Designing a nanobody against Arabidopsis CPL3

The target is RNA polymerase II C-terminal domain phosphatase-like 3 (CPL3) from Arabidopsis thaliana, possibly just one domain of it: FASQKLSLVLDIDHTLLNSAKFNEVESRHEEILRKKEEQDREKPYRHLFRFLHMGMWTKLRPGIWNFLEKASKLYELHLYTMGNKLYATEMAKLLDPKGVLFNGRVISKGDDGDPLDGDERVPKSKDLEGVMGMESSVVIIDDSVRVWPQHKMNLIAVERYLYFPCSRRQFGLLGPSLLEL

The starting binder is a 120-residue nanobody: EVQLVESGGGLVQPGGSLTLSCAASGFTFSSYWLAWYRQAPGKKRELVAGISYGGSTVYMDSVKGRFTISRDNAKNSVYLQMNSLRAEDTAVYYCATYEYPYRGETFDYWGQGTLVTVSS

Predicted starting complex, target first:
Amino acid sequence: FASQKLSLVLDIDHTLLNSAKFNEVESRHEEILRKKEEQDREKPYRHLFRFLHMGMWTKLRPGIWNFLEKASKLYELHLYTMGNKLYATEMAKLLDPKGVLFNGRVISKGDDGDPLDGDERVPKSKDLEGVMGMESSVVIIDDSVRVWPQHKMNLIAVERYLYFPCSRRQFGLLGPSLLEL
Amino acid sequence: EVQLVESGGGLVQPGGSLTLSCAASGFTFSSYWLAWYRQAPGKKRELVAGISYGGSTVYMDSVKGRFTISRDNAKNSVYLQMNSLRAEDTAVYYCATYEYPYRGETFDYWGQGTLVTVSS
């Protein structure tokens, strides 16, 4: 009867992880990344991935594995990305290799835009339409307040996770990225 | 200038087959994610199949086992082989590419579409 969990909606990019395309990474950083990935592969919980089939590097936010384990005991977990379904599917596999955390609760908005309207090709906001349960029982973790015009009361805004130099430039930030430290 | 041009659409009977093609130009094809979307009259556009930079694929459930996406990087082309076609597959099919799909707010380019009609 009363064993329902609250829903936790998790943004992916810059919240749980940071990704960069191969062609956005300078040669000197690529060399560093390959060495770090080799060392990371020997650890029980990996945080740095080179996805040849995706053409990108992905760095998980520190503490992610412990967070997901604890959160799954308290909340019904949802992934919610402005990215497309192909990307969302691959990131869900990465974050949930045993398939026990999200159980298909993966929402992607990147396919919802109008392909023939330049300004409307990509969805501009998120909402809770695809999230089952009472809206008042949903918690949202996202680095972007702007994408949640309607559900700000549910939102816990987190500091943007920017590991790669290209990601810092995307947001207009100066100084070294976490990769460079 | 980046362009995606679809072809291969047409009228086909239920149970039939079609191959859709999308010719790409104006970008480094091998570094892009590619997808086929479709939109039926009065329906939302939906992802049909996607293929990553390295050839990994995803399919919507209703087409899995019937449709196959593939890419030919030498010809800058992506294909959708559609078998065992059904009336519900009737739609305009769009080729699309994603340079940066994990940013969530960027589609790179879309074609203008090719019509597939499945009717007796």

The target site includes a stretch from Leu52 to Met56, a helix carrying Lys85, Leu86 and Tyr87, and loops bearing Asp13, Met82, Asp111 and Arg121. Numbering is sequential along each chain and follows no antibody scheme. All structures and changes in binding are computed, and none has been checked by experiment. Each trial edits the best design so far, called the baseline. The starting nanobody has no reliable pose on the target.

What does Tyr102 to Phe do in the binder's CDR3 loop? The edit is computed to be neutral and is not kept. It removes only a hydroxyl group, and neither version docks convincingly, so there are no contacts to compare.

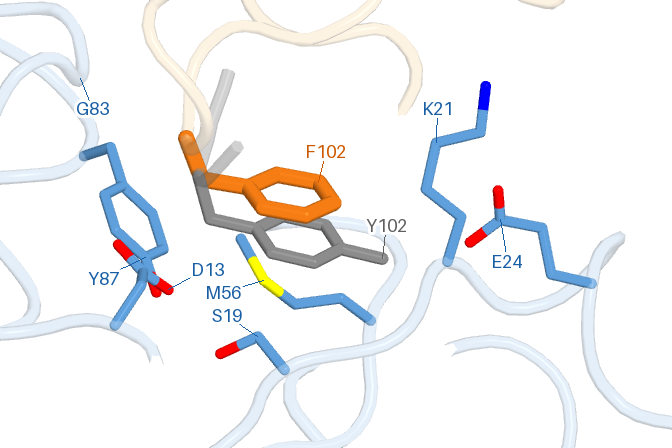
Tyr102 to Phe, with the old side chain gray, the new one orange and target residues, including Asp13, Lys21 and Tyr87, blue. Dashes in these pictures mark polar contacts in a single prediction; the text follows the consensus of the predictions, so the two can differ.

How do Thr97 to Arg, Gly104 to Glu and Thr106 to Tyr fare together in CDR3? They make no computed difference. Two added charges and an aromatic ring still leave the binder's placement uncertain, and the start remains the baseline.

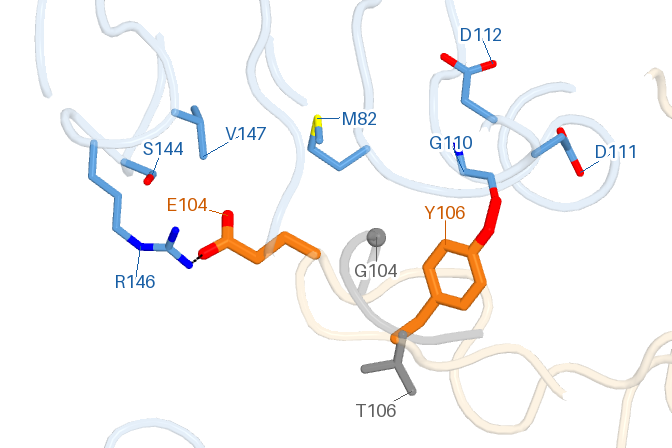
Thr106 to Tyr and Gly104 to Glu, with target Met82, Asp111 and Arg146.

What about Glu105 to Val, also in CDR3? This edit is computed to be favorable and enters the baseline. A credible pose appears, with the valine resting against target Arg121. Glutamate might seem the natural partner for arginine, but arginine also has a hydrocarbon stem, which may suit a small nonpolar neighbor.

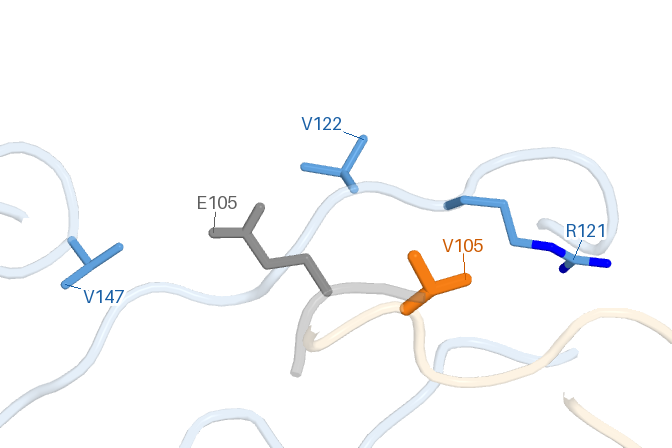
Glu105 to Val, with target Arg121, Val122 and Val147.

What follows from Val58 to Tyr in CDR2, with Arg103 to Gly and Gly104 to Glu in CDR3? The set is computed to be unfavorable and is dropped. In the baseline, Val58 lies against target Lys85 and Leu86, Arg103 hydrogen-bonds to target Gln170, and Gly104 grazes target Met82. The variant has no dependable pose, and no single edit can be blamed.

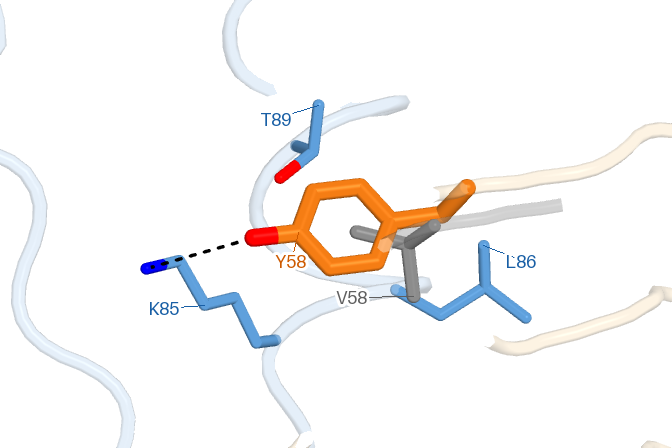
Val58 to Tyr, with target Lys85, Leu86 and Thr89.

How does the binder take Ser52 to Tyr in CDR2 with Phe107 to Thr in CDR3? The computed effect is unfavorable, so the baseline stands. Before the edits, Ser52 hydrogen-bonds to the backbone of target His53 and Phe107 leans on target Gly113. Afterward the placement is uncertain, which could reflect added bulk at one position or a lost ring at the other.

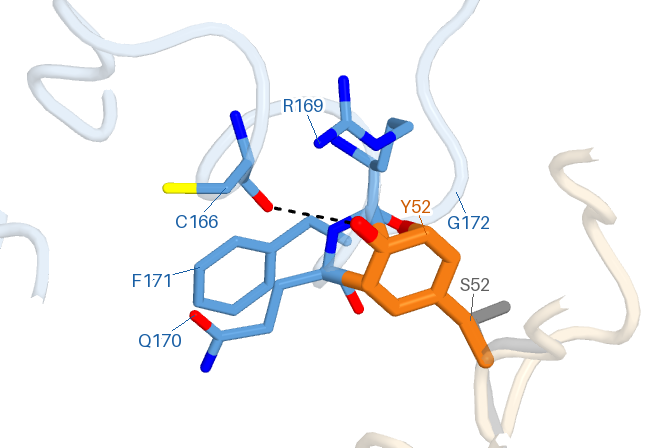
Ser52 to Tyr, with the old binder overlaid on the new pose and target Arg169, Gln170 and Phe171 drawn.

What happens with Pro101 to Asn, Thr106 to Phe and Phe107 to Thr, all in CDR3? Together they are computed to be strongly favorable, and all three are carried forward. The pose shifts. Where Thr106 meets target Gly110 and Gly113, Phe106 instead lies on target Arg121 and Val122, whose side chains plausibly offer a ring more surface. Position 101 gives up a backbone hydrogen bond to target Asn84, position 107 leaves target Gly113, and neither finds a steady new partner.

Elsewhere, binder Lys44, Arg45 and Tyr53 gain contacts with target Asp112, Leu116 and His53 respectively, while binder Tyr37 loses target Asp111. The gain belongs to the three edits as a group.

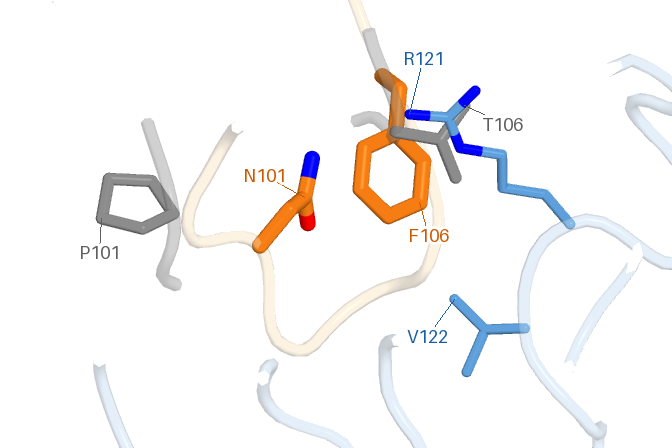
Thr106 to Phe and Pro101 to Asn, with the old binder overlaid on the new pose and target Arg121 and Val122 drawn.

What comes of Tyr53 to Ser in CDR2, with Tyr100 to Ile and Arg103 to Gly in CDR3? This combination is computed to be strongly unfavorable and is discarded. Tyr100 hydrogen-bonds to target Asp13 and sits against target Met56 and Tyr87, whereas isoleucine, lacking both ring and hydroxyl, keeps only Tyr87. Ser53 merely brushes the target's His53 to Gly55 stretch, which Tyr53 covers, and Gly103 loses the arginine's contact with target Gln170. Any of these losses could contribute.

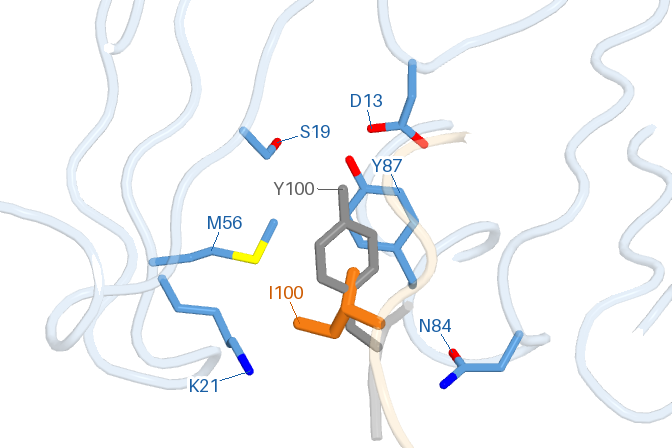
Tyr100 to Ile, with target Asp13, Met56 and Tyr87.

And Tyr98 to Asn alone, in CDR3? It is computed to be strongly unfavorable, so the tyrosine stays. Tyr98 nestles against target Asn84, Leu86 and Asp111, and hydrogen-bonds to that aspartate and the backbone of target Lys85. With asparagine, no trustworthy pose remains. Its short amide probably cannot span the same partners or replace the ring's surface.

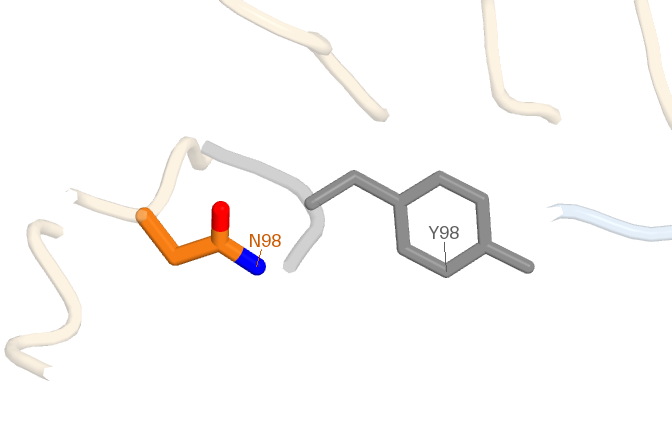
Tyr98 to Asn, with the old binder overlaid on the new pose and no target residue near enough to draw.

What do Tyr98 to Val, Arg103 to Gly and Val105 to Gly do to CDR3? The computed result is strongly unfavorable, and none is kept. The binder no longer docks reliably. Val105 has no steady target contact in this baseline, so the likelier causes are the loss of Tyr98's network and of Arg103's contact with target Gln170.

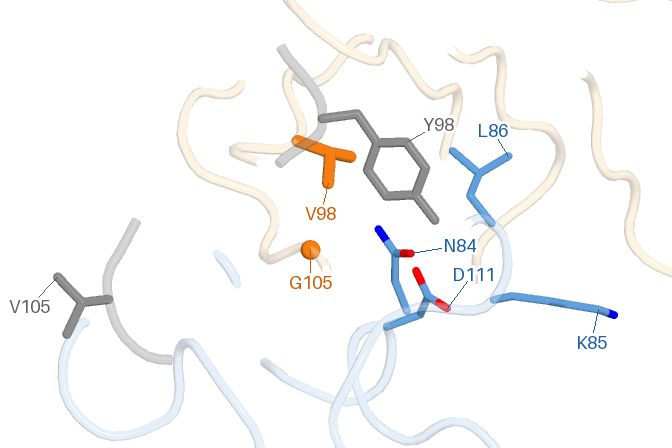
Tyr98 to Val and Val105 to Gly, with target Asn84, Lys85, Leu86 and Asp111.

How about Tyr53 to Ser and Val58 to Trp in CDR2, with Val105 to Gly in CDR3? These edits are computed to be favorable and form the new baseline. Ser53 trades the tyrosine's packing for a hydrogen bond to the backbone of target Met54. Trp58 lies on target Lys85 and Leu86, a reasonable seat for a broad ring, though without the valine's contact with target Thr89. Position 105 has no lasting contact either way. Binder Tyr37 regains its hydrogen bond to target Asp111, while binder Asp61 loses a salt bridge to target Lys85. These mixed exchanges do not single out a cause.

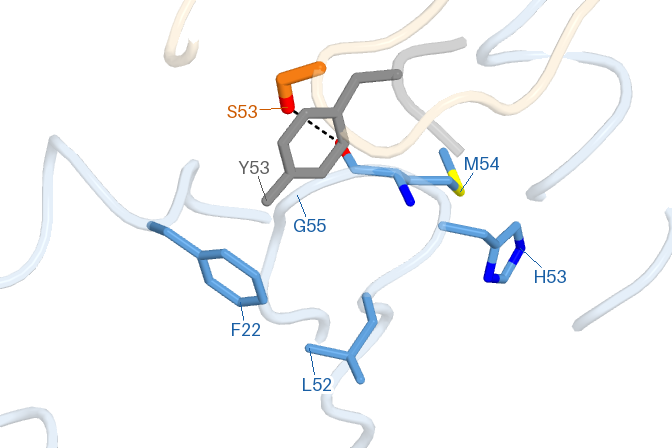
Tyr53 to Ser, with target His53, Met54 and Gly55.

What does Arg103 to Gly do by itself? The edit is computed to be strongly unfavorable and is set aside. In this baseline, the CDR3 arginine rests on target Met82. Glycine only skims target Arg146 and Gln170, the pose shifts, and binder Trp33 loses its hydrogen bond to the backbone of target Met54. The long side chain may help hold the loop in place, so its removal may also have hurt the earlier combinations.

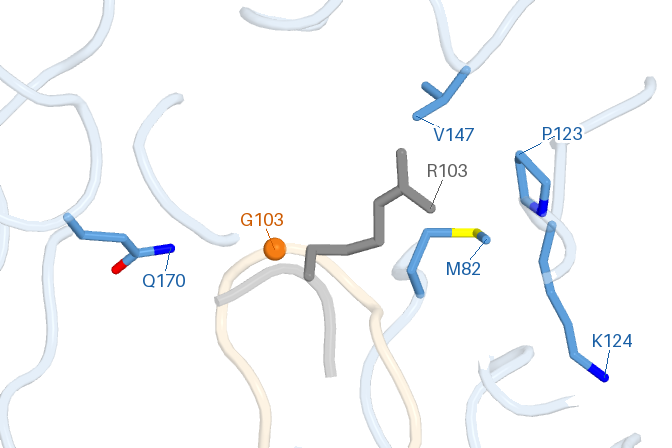
Arg103 to Gly, with target Met82, Val147 and Gln170.

How does Arg103 to Met compare with the baseline? It is computed to be unfavorable, and arginine is retained. Methionine settles against target His14 and Phe171 instead of Met82, while binder Tyr37 and Tyr98 lose hydrogen bonds to target Asp111 and Lys85 respectively. Length alone seems insufficient. Arginine's charge may matter, although it forms no salt bridge with the target in the model.

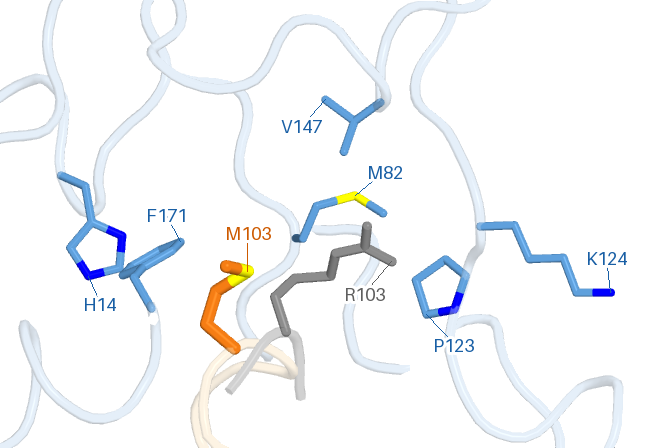
Arg103 to Met, with target His14, Met82 and Phe171.

What is the effect of Ser52 to Tyr alone? Computed to be strongly unfavorable, it leaves the baseline unchanged. This CDR2 serine hydrogen-bonds to the backbone of target His53 and tucks against target Met54 and Leu86. Tyrosine yields no convincing pose, probably because the space is too tight for a ring.

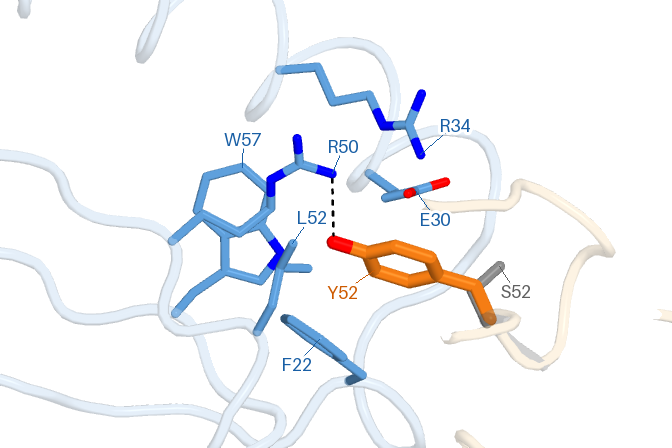
Ser52 to Tyr, with the old binder overlaid on the new pose and target Phe22, Leu52 and Trp57 drawn.

What happens with Tyr100 to Thr in CDR3? The change is computed to be strongly unfavorable and is not adopted. Tyr100 contacts target Lys21, Met56 and Tyr87, and hydrogen-bonds to the backbones of target Ser19 and Asn84. With threonine the docking becomes unreliable. Like isoleucine earlier, it probably lacks the reach and flat surface to engage all these partners.

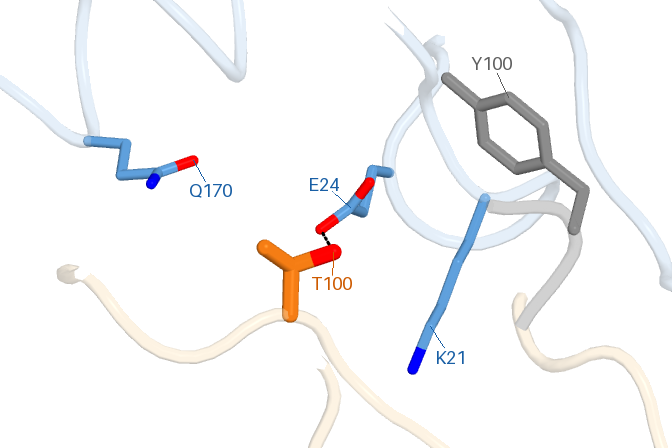
Tyr100 to Thr, with the old binder overlaid on the new pose and target Lys21, Glu24 and Gln170 drawn.

What if Ser52 to Tyr and Tyr100 to Thr are combined? The pair is computed to be strongly unfavorable, and the baseline holds. No reliable pose survives to replace the contacts around target Met54 and Tyr87, so neither edit appears to compensate for the other.

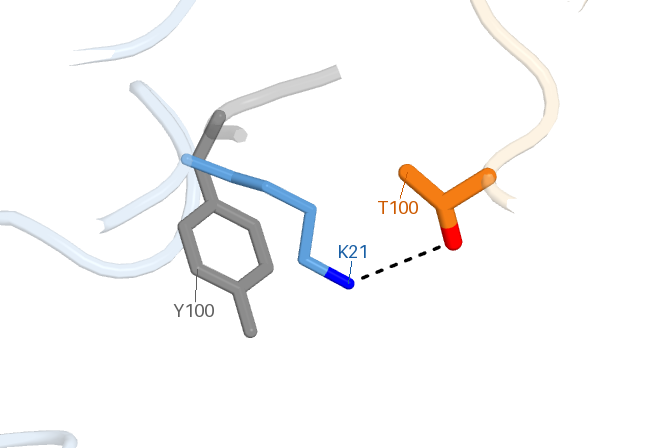
Tyr100 to Thr in the paired variant, with the old binder overlaid on the new pose and target Lys21 drawn.

The best design overall comes from the tenth trial: EVQLVESGGGLVQPGGSLTLSCAASGFTFSSYWLAWYRQAPGKKRELVAGISSGGSTWYMDSVKGRFTISRDNAKNSVYLQMNSLRAEDTAVYYCATYEYNYRGGFTDYWGQGTLVTVSS

Relative to the start, it carries Tyr53 to Ser, Val58 to Trp, Pro101 to Asn, Glu105 to Gly (by way of Val), Thr106 to Phe and Phe107 to Thr. It is computed to be far more favorable, with a confidently modelled interface.

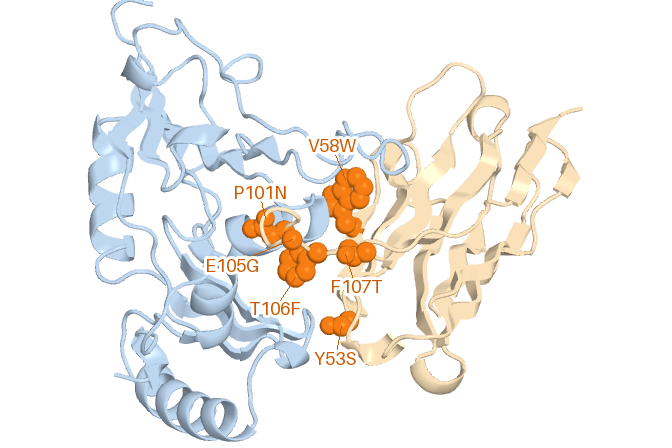
The whole final complex, with the target pale blue, the binder pale orange and side chains that differ from the start as orange spheres.

Against this target, the predictions favor aromatic side chains around its Met56 and its Asn84 to Tyr87 stretch. Binder Tyr98 and Tyr100 have the clearest support, each combining packing with hydrogen bonds. The predictions also favor a small serine at binder position 52 and arginine at 103, beside target Met82. Binder Trp33 adds packing, and binder Glu99 and Asp108 form salt bridges with target Lys21 and Arg121, though no trial tests these three.

Binder Ser53, Trp58 and Asn101, which reaches target Asp13 in the final model, are supported only as parts of groups. So are Gly105, Phe106 and Thr107, while the valine trial suggests keeping glutamate away from 105. Above all, the predictions argue against a bulky ring at 52, short replacements for the tyrosines at 98 and 100, and glycine or methionine at 103.